# Mutating an antibody Fv against a HicA family toxin

The target was the toxin component of a bacterial HicA family toxin-antitoxin system: MSKWDKLLTRICALQKDIRFDELCKVLESYGYEMKTPKSGSSHCTFRKSGCRPITIPKHEPIKKVYVEMVKQIVESEAINDENLS

The starting binder was an antibody Fv: VH: QVQLVQSGAEVKKPGSSVKVSCKASGYTFTFSQVNWVRQAPGQGLEYLGIIVIRIDYTNYNEKFKGRVTITADKSTSTAYMELSSLRSEDTAVYYCAREDLLPQRLADDTDVWGQGTMVTVSS VL: DVVMTQSPLSLPVTLGQPASISCRSSQSDLDSDGSAQLYWFQQRPGQSPRRLIYQVSNRDSGVPDRFSGSGSGTDFTLKISRVEAEDVGVYYCMQEFLFTLTFGQGTKLEIK

The predicted pose of the binder on its target:
């Protein structure tokens, strides 16, 4: 199992040790663009055309609701792949 | 029909507690969120808190200093809001609402509000 | 804490004429557009609130196209191109930030 597959598995399990940078990588891989953060900003916002913006605080540990936000995106893409099969 | 049906009006004394129920039907309750909002007579809308039912996550308006508790019972598709240490200024109509605050794929992202529950706090 | 300020608070309008309601968020900075989950609600007399606009400019299902939302940064606007009698009520903007909802004071729209 790849390092990437392991990360997605941890997110879908809502593990409490998910890092902010790990959530960023996953969101970017699904086409979200991080908007230019200000120095000292407590959060980042991610945008994708036609999708709801996602705002995640930078402070760790990341609360499970924000991991759930990313999990829903991951699960949505898995459902779409099954429909294409 | 997607519906939220709330419990009936209540008259309470100061210092007591009230628990308002919000029964959902016509959609998948476990994938939803329930918000609680109140409106004092002649006043605007005021947020109390939210429950993200799937993961049992709650967030509360800090104004209420731990007086509010929001819960859900998945087996009955019912959300609850309990407000303790009631004061006369807590007299209001209390609404539950399905306001979707998370990304979802489902096509049933329709805004739904309960009919409101009047809670009157008087001596 | 975020404060949402609506203007005007009372809006008498002639039937068939346009109406415009402003909403300003105290969450000021260049990133507020990125964090702005800005919504508009209508509350008709004696009814529960109803969402009209989500995410600044998207009309909810069943909302007439005479309603439109716009804005960016901290300044947002709800417009009604031609006011009809059924539009009487109170309009609220609301901003969501990190699962905290903040409502404006409300704007009472009346037919004069």
């Amino acid at each position: 199992m790849s390092k990437w597959d392991k990360l997605l598995t941890r997110i879908c399990a809502l593990q409490k040790d998910i890092r902010f940078d790990e959530l960023c990588k996953v969101l970017e891989s699904y086409g979200y663009e991080m908007k230019t953060p200000k120095s000292g900003s407590s959060h980042c916002t991610f945008r994708k055309s036609g999708c709801r913006p996602i705002t995640i605080p930078k402070h760790e540990p990341i609360k499970k609701v924000y991991v759930e936000m990313v999990k829903q995106i991951v699960e949505s893409e898995a459902i779409n792949d099954e429909n294409l099969s | 029909q997607v519906q939220l049906v709330q419990s009936g009006a209540e008259v309470k004394k100061p210092g007591s507690s009230v628990k308002v129920s919000c029964k959902a039907s016509g959609y998948t309750f476990t994938f939803s969120q329930v918000n609680w909002v109140r409106q004092a007579p002649g006043q605007g809308l005021e947020y109390l808190g939210i429950i993200v039912i799937r993961i049992d996550y709650t967030n509360y308006n800090e104004k209420f200093k731990g007086r509010v508790t929001i819960t859900a019972d998945k087996s009955t598709s019912t959300a609850y809001m309990e407000l303790s240490s009631l004061r006369s200024e807590d007299t209001a109509v209390y609404y539950c609402a399905r306001e979707d605050l998370l990304p979802q794929r489902l096509a049933d992202d329709t805004d739904v509000w309960g009919q409101g529950t009047m809670v009157t706090v008087s001596s | 804490d975020v404060v949402m300020t609506q203007s005007p608070l009372s809006l008498p309008v002639t039937l068939g004429q346009p109406a415009s309601i402003s909403c300003r968020s105290s969450q000021s900075d260049l990133d507020s557009d990125g964090s702005a989950q800005l919504y508009w609600f209508q509350q008709r007399p004696g009814q529960s609130p109803r969402r009209l606009i989500y995410q600044v400019s998207n009309r909810d299902s069943g909302v007439p196209d005479r309603f439109s939302g716009s804005g960016s940064g901290t300044d947002f606007t709800l417009k009604i191109s031609r006011v009809e009698a059924e539009d009487v009520g109170v309009y609220y903007c609301m901003q969501e930030f990190l699962f905290t909802l903040t409502f404006g004071q409300g704007t009472k729209l009346e037919i004069k």

Numbering is sequential along each chain, not by an antibody scheme. Binding was never measured; all structures and outcomes were computed.

The site joined a helical surface, including target V65, Y66, E68 and M69, to strands and loops bearing H43, R47, R52 and T55. The heavy chain mainly met the helical surface, the light chain spanned both regions, and both reached target R52.

## Light-chain L98I

With L to I at light-chain position 98, predicted binding went down sharply. Leucine had rested against target T55, P57 and Y66, whereas the mutant could not be placed reliably. Side-chain shape may have mattered, since isoleucine is similarly hydrophobic but branches nearer the backbone.

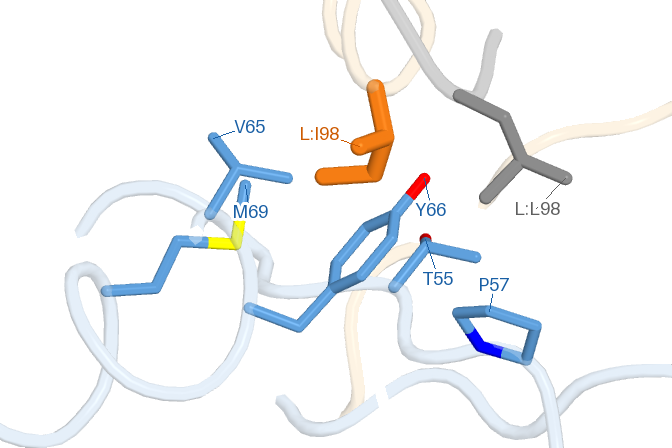
Light-chain L98I overlaid on the earlier pose, with the old side chain gray, the new orange, and target T55, P57, V65, Y66 and M69 blue. In every panel, a dashed line is a polar contact in that particular model; some don't hold up in repeat predictions, and the text doesn't count them.

## Heavy-chain Q33M and light-chain S35A

The mutant with Q to M at heavy-chain position 33 and S to A at light-chain position 35 was expected to bind more tightly than the starting design. Methionine grazed target R52, where glutamine had lacked a steady contact, and alanine gave up serine's slight touch on target T45. Heavy-chain E99 gained a salt bridge to target R52, suggesting an indirect benefit. Both mutations entered the working design.

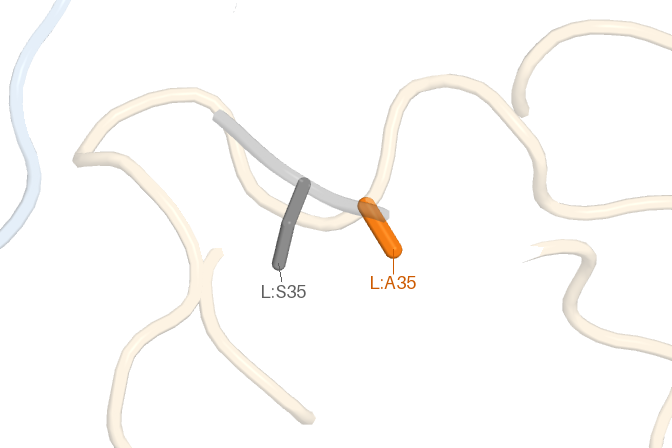
Light-chain S35A, with the old binder overlaid on the new pose and no target residue near enough to draw.

## Heavy-chain P103V

The predicted effect of P to V at heavy-chain position 103 was neutral. Proline had contacted target R52 and I73 and shared a backbone hydrogen bond with R52, which valine only brushed. New contacts elsewhere, including heavy-chain L106 against target G50 and C51, may have compensated. Proline was retained.

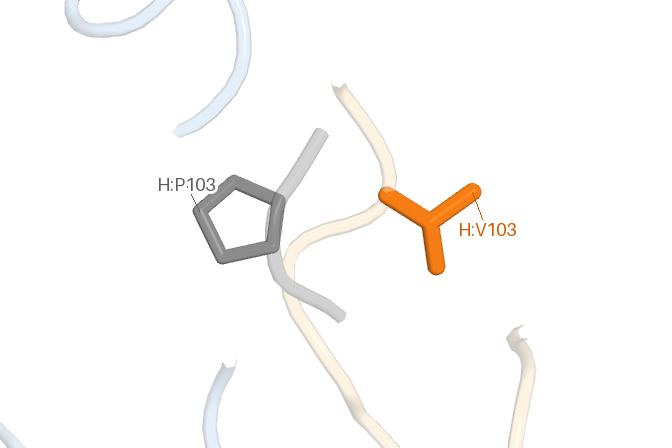
Heavy-chain P103V, with the old binder overlaid on the new pose.

## Heavy-chain V52T and light-chain L98F

Together, V to T at heavy-chain position 52 and L to F at light-chain position 98 were a large predicted loss. Valine had grazed target V65, and leucine had contacted target T55, P57 and Y66. No reliable pose emerged to show whether added polarity or added bulk was responsible.

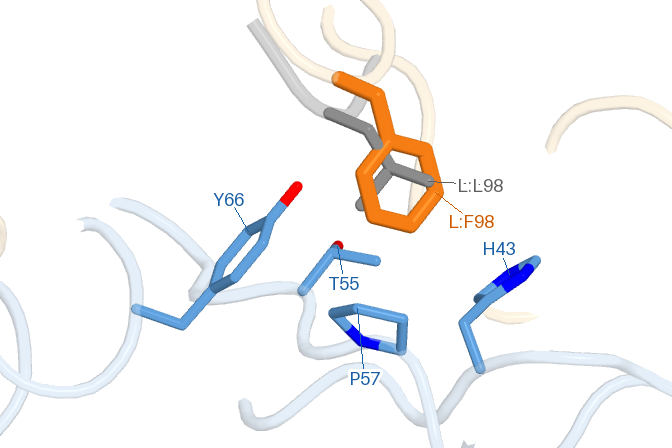
Light-chain L98F beside target H43, T55, P57 and Y66.

## Heavy-chain I55V

The binder was modified by I to V at heavy-chain position 55, and its predicted affinity rose. Both residues lay against target K64, V65 and E68. The smaller one perhaps let neighbors settle closer, as heavy-chain R54 gained packing against target E68. Valine was carried forward.

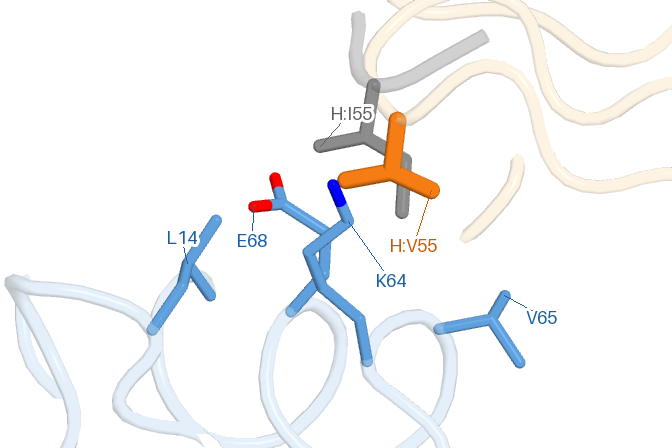
Heavy-chain I55V beside target L14, K64, V65 and E68.

## Light-chain D29V and A35S

With light-chain D to V at position 29 and A to S at position 35, modelled binding was much weaker than for the working design. Valine lost aspartate's contact with target H43, and serine merely skimmed target R47. Hydrogen bonds from the binder's backbone to target R47 and R52 also disappeared, suggesting a wider disturbance.

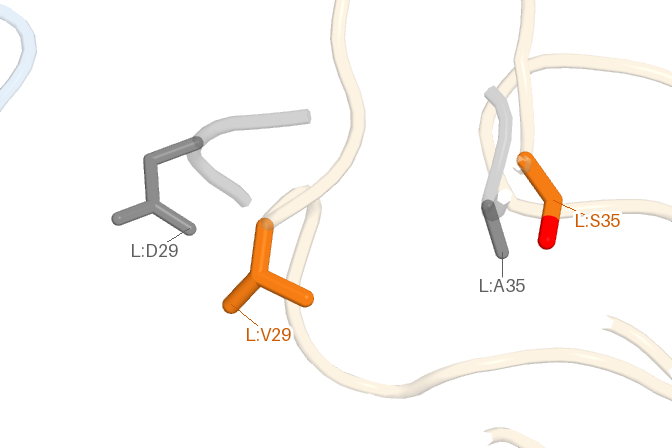
Light-chain D29V and A35S, with the old binder overlaid on the new pose.

## Heavy-chain D100N and light-chain D29H

After D to N at heavy-chain position 100 and D to H at light-chain position 29, predicted binding dropped steeply. Asparagine preserved the backbone hydrogen bond to target R52, but histidine only brushed target K38 and H43, where aspartate had packed against H43. Removing two negative charges plausibly suited this basic surface poorly.

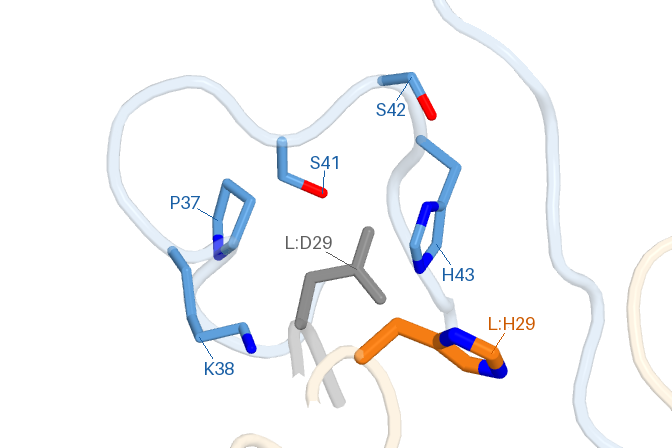
Light-chain D29H beside target K38, S42 and H43.

## Heavy-chain V55F

The mutant with V to F at heavy-chain position 55 was expected to bind far more weakly. The ring left target K64 and V65 for M69 while still touching E68, and heavy-chain R54 lost its salt bridge to target E68. Valine, isoleucine and phenylalanine thus fared progressively worse, suggesting limited room.

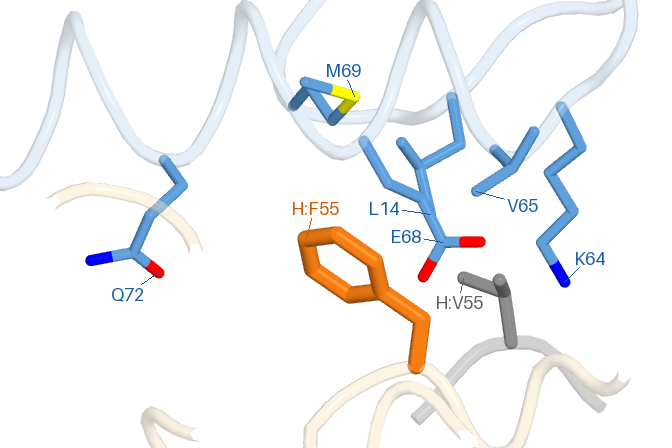
Heavy-chain V55F beside target K64, V65, E68 and M69.

## Heavy-chain L101F and L102R

The computed effect of heavy-chain L to F at position 101 and L to R at position 102 was favorable. Phenylalanine extended leucine's packing on target M69 to V65, E68 and Q72. Arginine met target Q72 and took over the backbone hydrogen bond to target R52. Heavy-chain P103 picked up target I54 and I73, formerly covered by heavy-chain L102. The loop apparently found a better fit, and both mutations were kept.

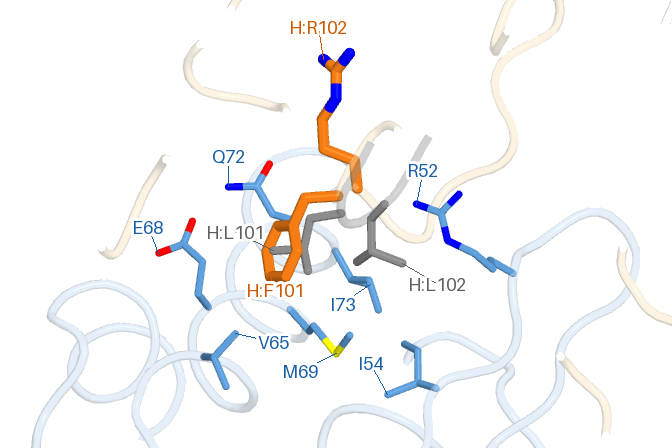
Heavy-chain L101F and L102R among target R52, I54, V65, E68, M69, Q72 and I73.

## Light-chain L30D and F99W

Light-chain L to D at position 30 and F to W at position 99 amounted to a predicted loss. Position 30 remained marginal. Tryptophan kept phenylalanine's contacts with target V65, Y66 and M69 and added a hydrogen bond to Y66. However, light-chain L98 lost its contact with that tyrosine, possibly crowded by the larger ring.

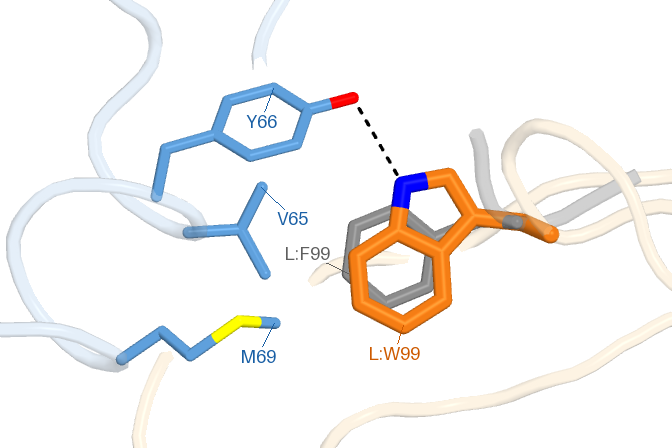
Light-chain F99W beside target V65, Y66 and M69.

## Heavy-chain F31D

When the binder received F to D at heavy-chain position 31, its predicted affinity held steady. Phenylalanine had scarcely reached target Q72, and aspartate made no lasting contact, consistent with a peripheral position. The mutation was not kept.

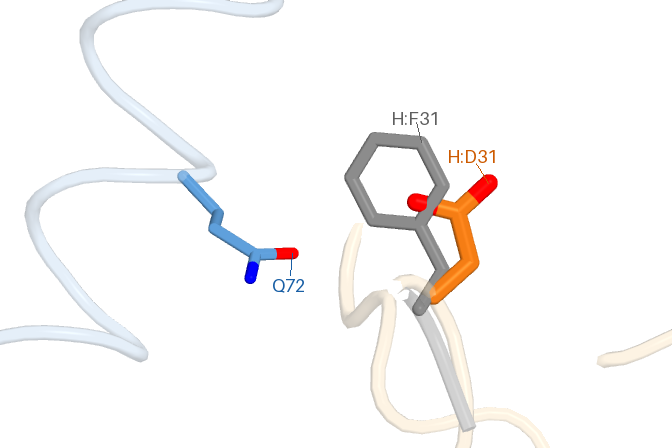
Heavy-chain F31D near target Q72.

## Light-chain Q37N

With Q to N at light-chain position 37, modelled binding about matched the working design. The shorter amide kept target R52 but lost P53, apparently a dispensable contact. Glutamine stayed.

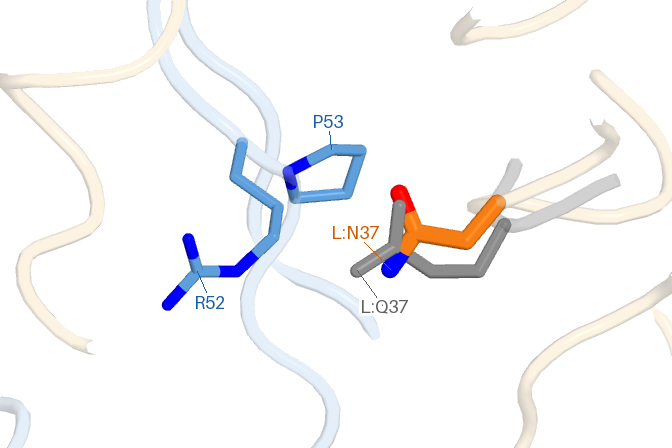
Light-chain Q37N beside target R52 and P53.

## Heavy-chain D100A and light-chain A36Y

Following D to A at heavy-chain position 100 and A to Y at light-chain position 36, predicted binding went down greatly. The backbone hydrogen bond to target R52 survived, and tyrosine added target T45 and T55 to alanine's contact with P53. These contacts did not explain the loss; missing charge or excess bulk might have caused it.

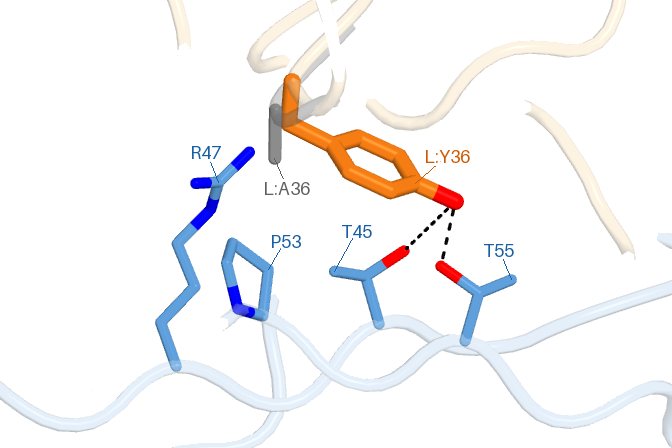
Light-chain A36Y beside target T45, R47, P53 and T55.

## Heavy-chain D100N and light-chain D31H

The mutant with D to N at heavy-chain position 100 and D to H at light-chain position 31 was expected to bind more weakly. Asparagine again kept the backbone bond. Light-chain D31 had contacted target K35 and formed a salt bridge with target R47, whereas histidine only grazed target T45. Losing that charge pair probably contributed.

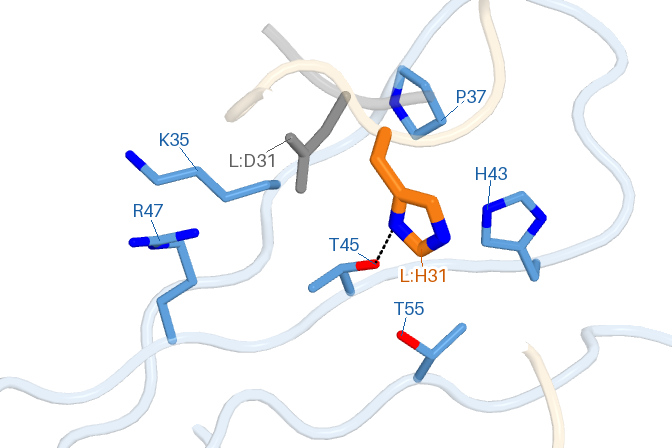
Light-chain D31H beside target K35, T45 and R47.

## Light-chain D33E

The predicted effect of D to E at light-chain position 33 was neutral. Glutamate preserved the salt bridge to target R47 and added one to K35 without evident benefit. Either acid seemed adequate, and aspartate remained.

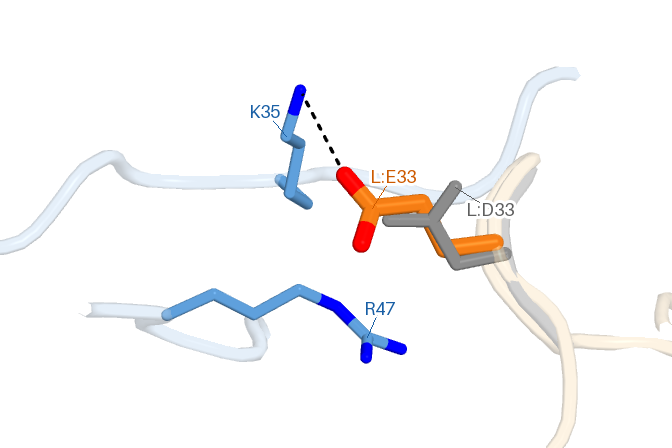
Light-chain D33E beside target K35 and R47.

## Heavy-chain R102Y and light-chain L30W

Combining R to Y at heavy-chain position 102 with L to W at light-chain position 30 was a loss for computed binding. Tyrosine still met target Q72 but lacked arginine's backbone hydrogen bond to target R52, a possible cause. Tryptophan, like leucine, hardly touched target K38.

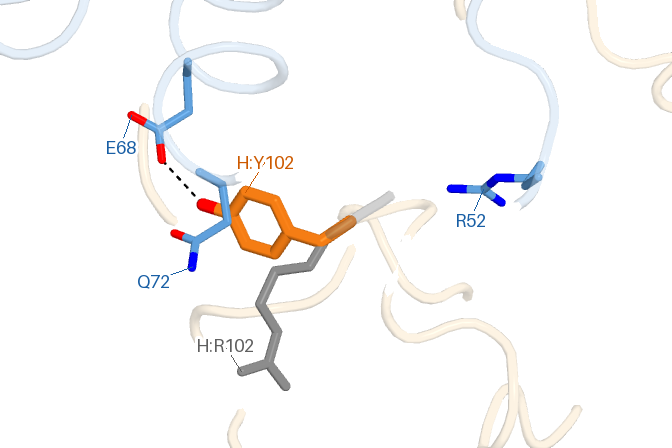
Heavy-chain R102Y beside target R52, E68 and Q72.

## Light-chain L98Y and F99M

The light chain was modified by L to Y at position 98 and F to M at position 99, and predicted affinity fell sharply. Tyrosine kept target P57 but exchanged T55 and Y66 for H43 and a hydrogen bond to the S42 backbone. Methionine held target M69 but lost V65 and Y66. Uncovering this largely hydrophobic patch likely outweighed the new bond.

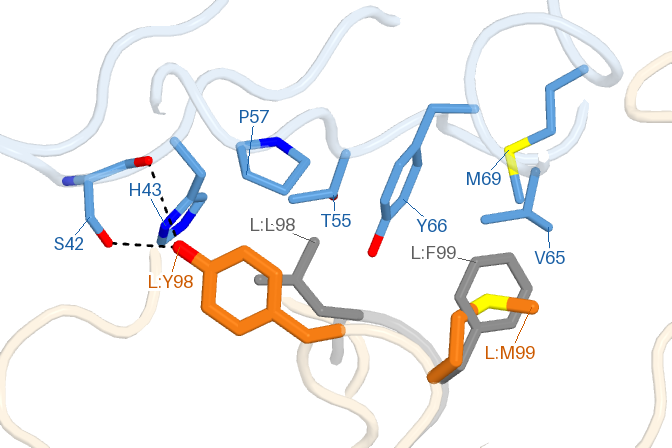
Light-chain L98Y and F99M among target S42, H43, T55, P57, V65, Y66 and M69.

## Heavy-chain Q104E and light-chain D29L

With Q to E at heavy-chain position 104 and D to L at light-chain position 29, modelled binding was weaker than for the working design. Glutamate, like glutamine, made only glancing contacts around target C51 and S76. Leucine lost aspartate's packing and backbone hydrogen bond with target H43, perhaps the costlier change.

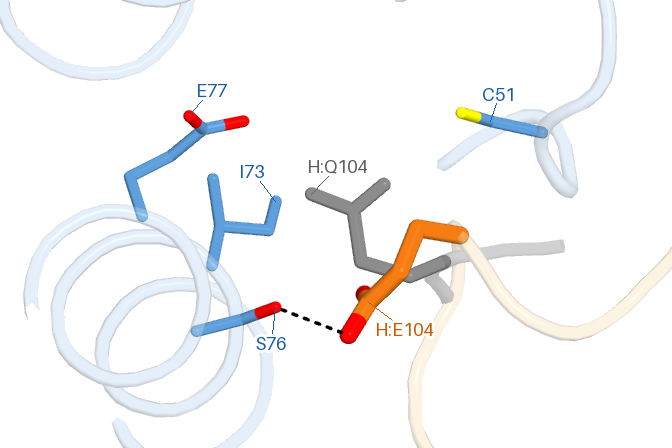
Heavy-chain Q104E near target C51, I73, S76 and E77.

## The final design

The best design carried heavy-chain Q33M, I55V, L101F and L102R with light-chain S35A, and was predicted to bind far better than the start, through a confidently modelled interface.

Its sequence was: VH: QVQLVQSGAEVKKPGSSVKVSCKASGYTFTFSMVNWVRQAPGQGLEYLGIIVIRVDYTNYNEKFKGRVTITADKSTSTAYMELSSLRSEDTAVYYCAREDFRPQRLADDTDVWGQGTMVTVSS VL: DVVMTQSPLSLPVTLGQPASISCRSSQSDLDSDGAAQLYWFQQRPGQSPRRLIYQVSNRDSGVPDRFSGSGSGTDFTLKISRVEAEDVGVYYCMQEFLFTLTFGQGTKLEIK

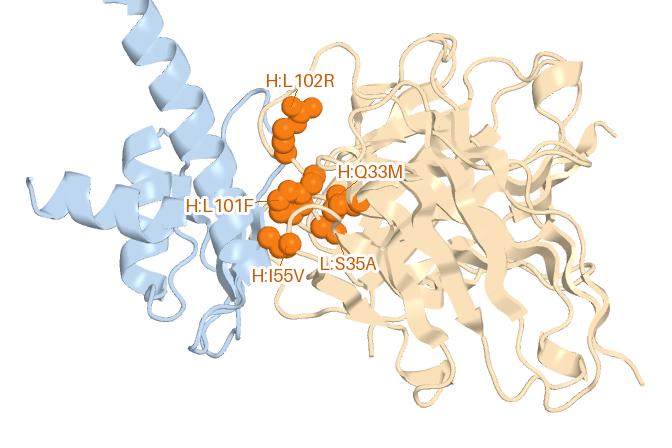
The final complex, with the target pale blue, the binder pale orange and the mutated side chains as orange spheres.

## What the target wanted

Around target V65, Y66 and M69, the predictions favored closely fitted hydrophobic side chains: small heavy-chain V55, light-chain L98 and aromatic light-chain F99. Heavy-chain F101 and R102 were favored as a pair, within a loop whose backbone held target R52.

Near the target's basic residues, they favored acids: light-chain D31 and either acid at light-chain position 33 for target R47, light-chain D29 beside target H43, and heavy-chain D100 near target R52. Support for the three named aspartates came only from double mutants.

The predictions argued against removing those charges, replacing light-chain L98, or putting a large ring at heavy-chain position 55. They favored preserving existing packing and backbone hydrogen bonds over adding a new polar contact at their expense.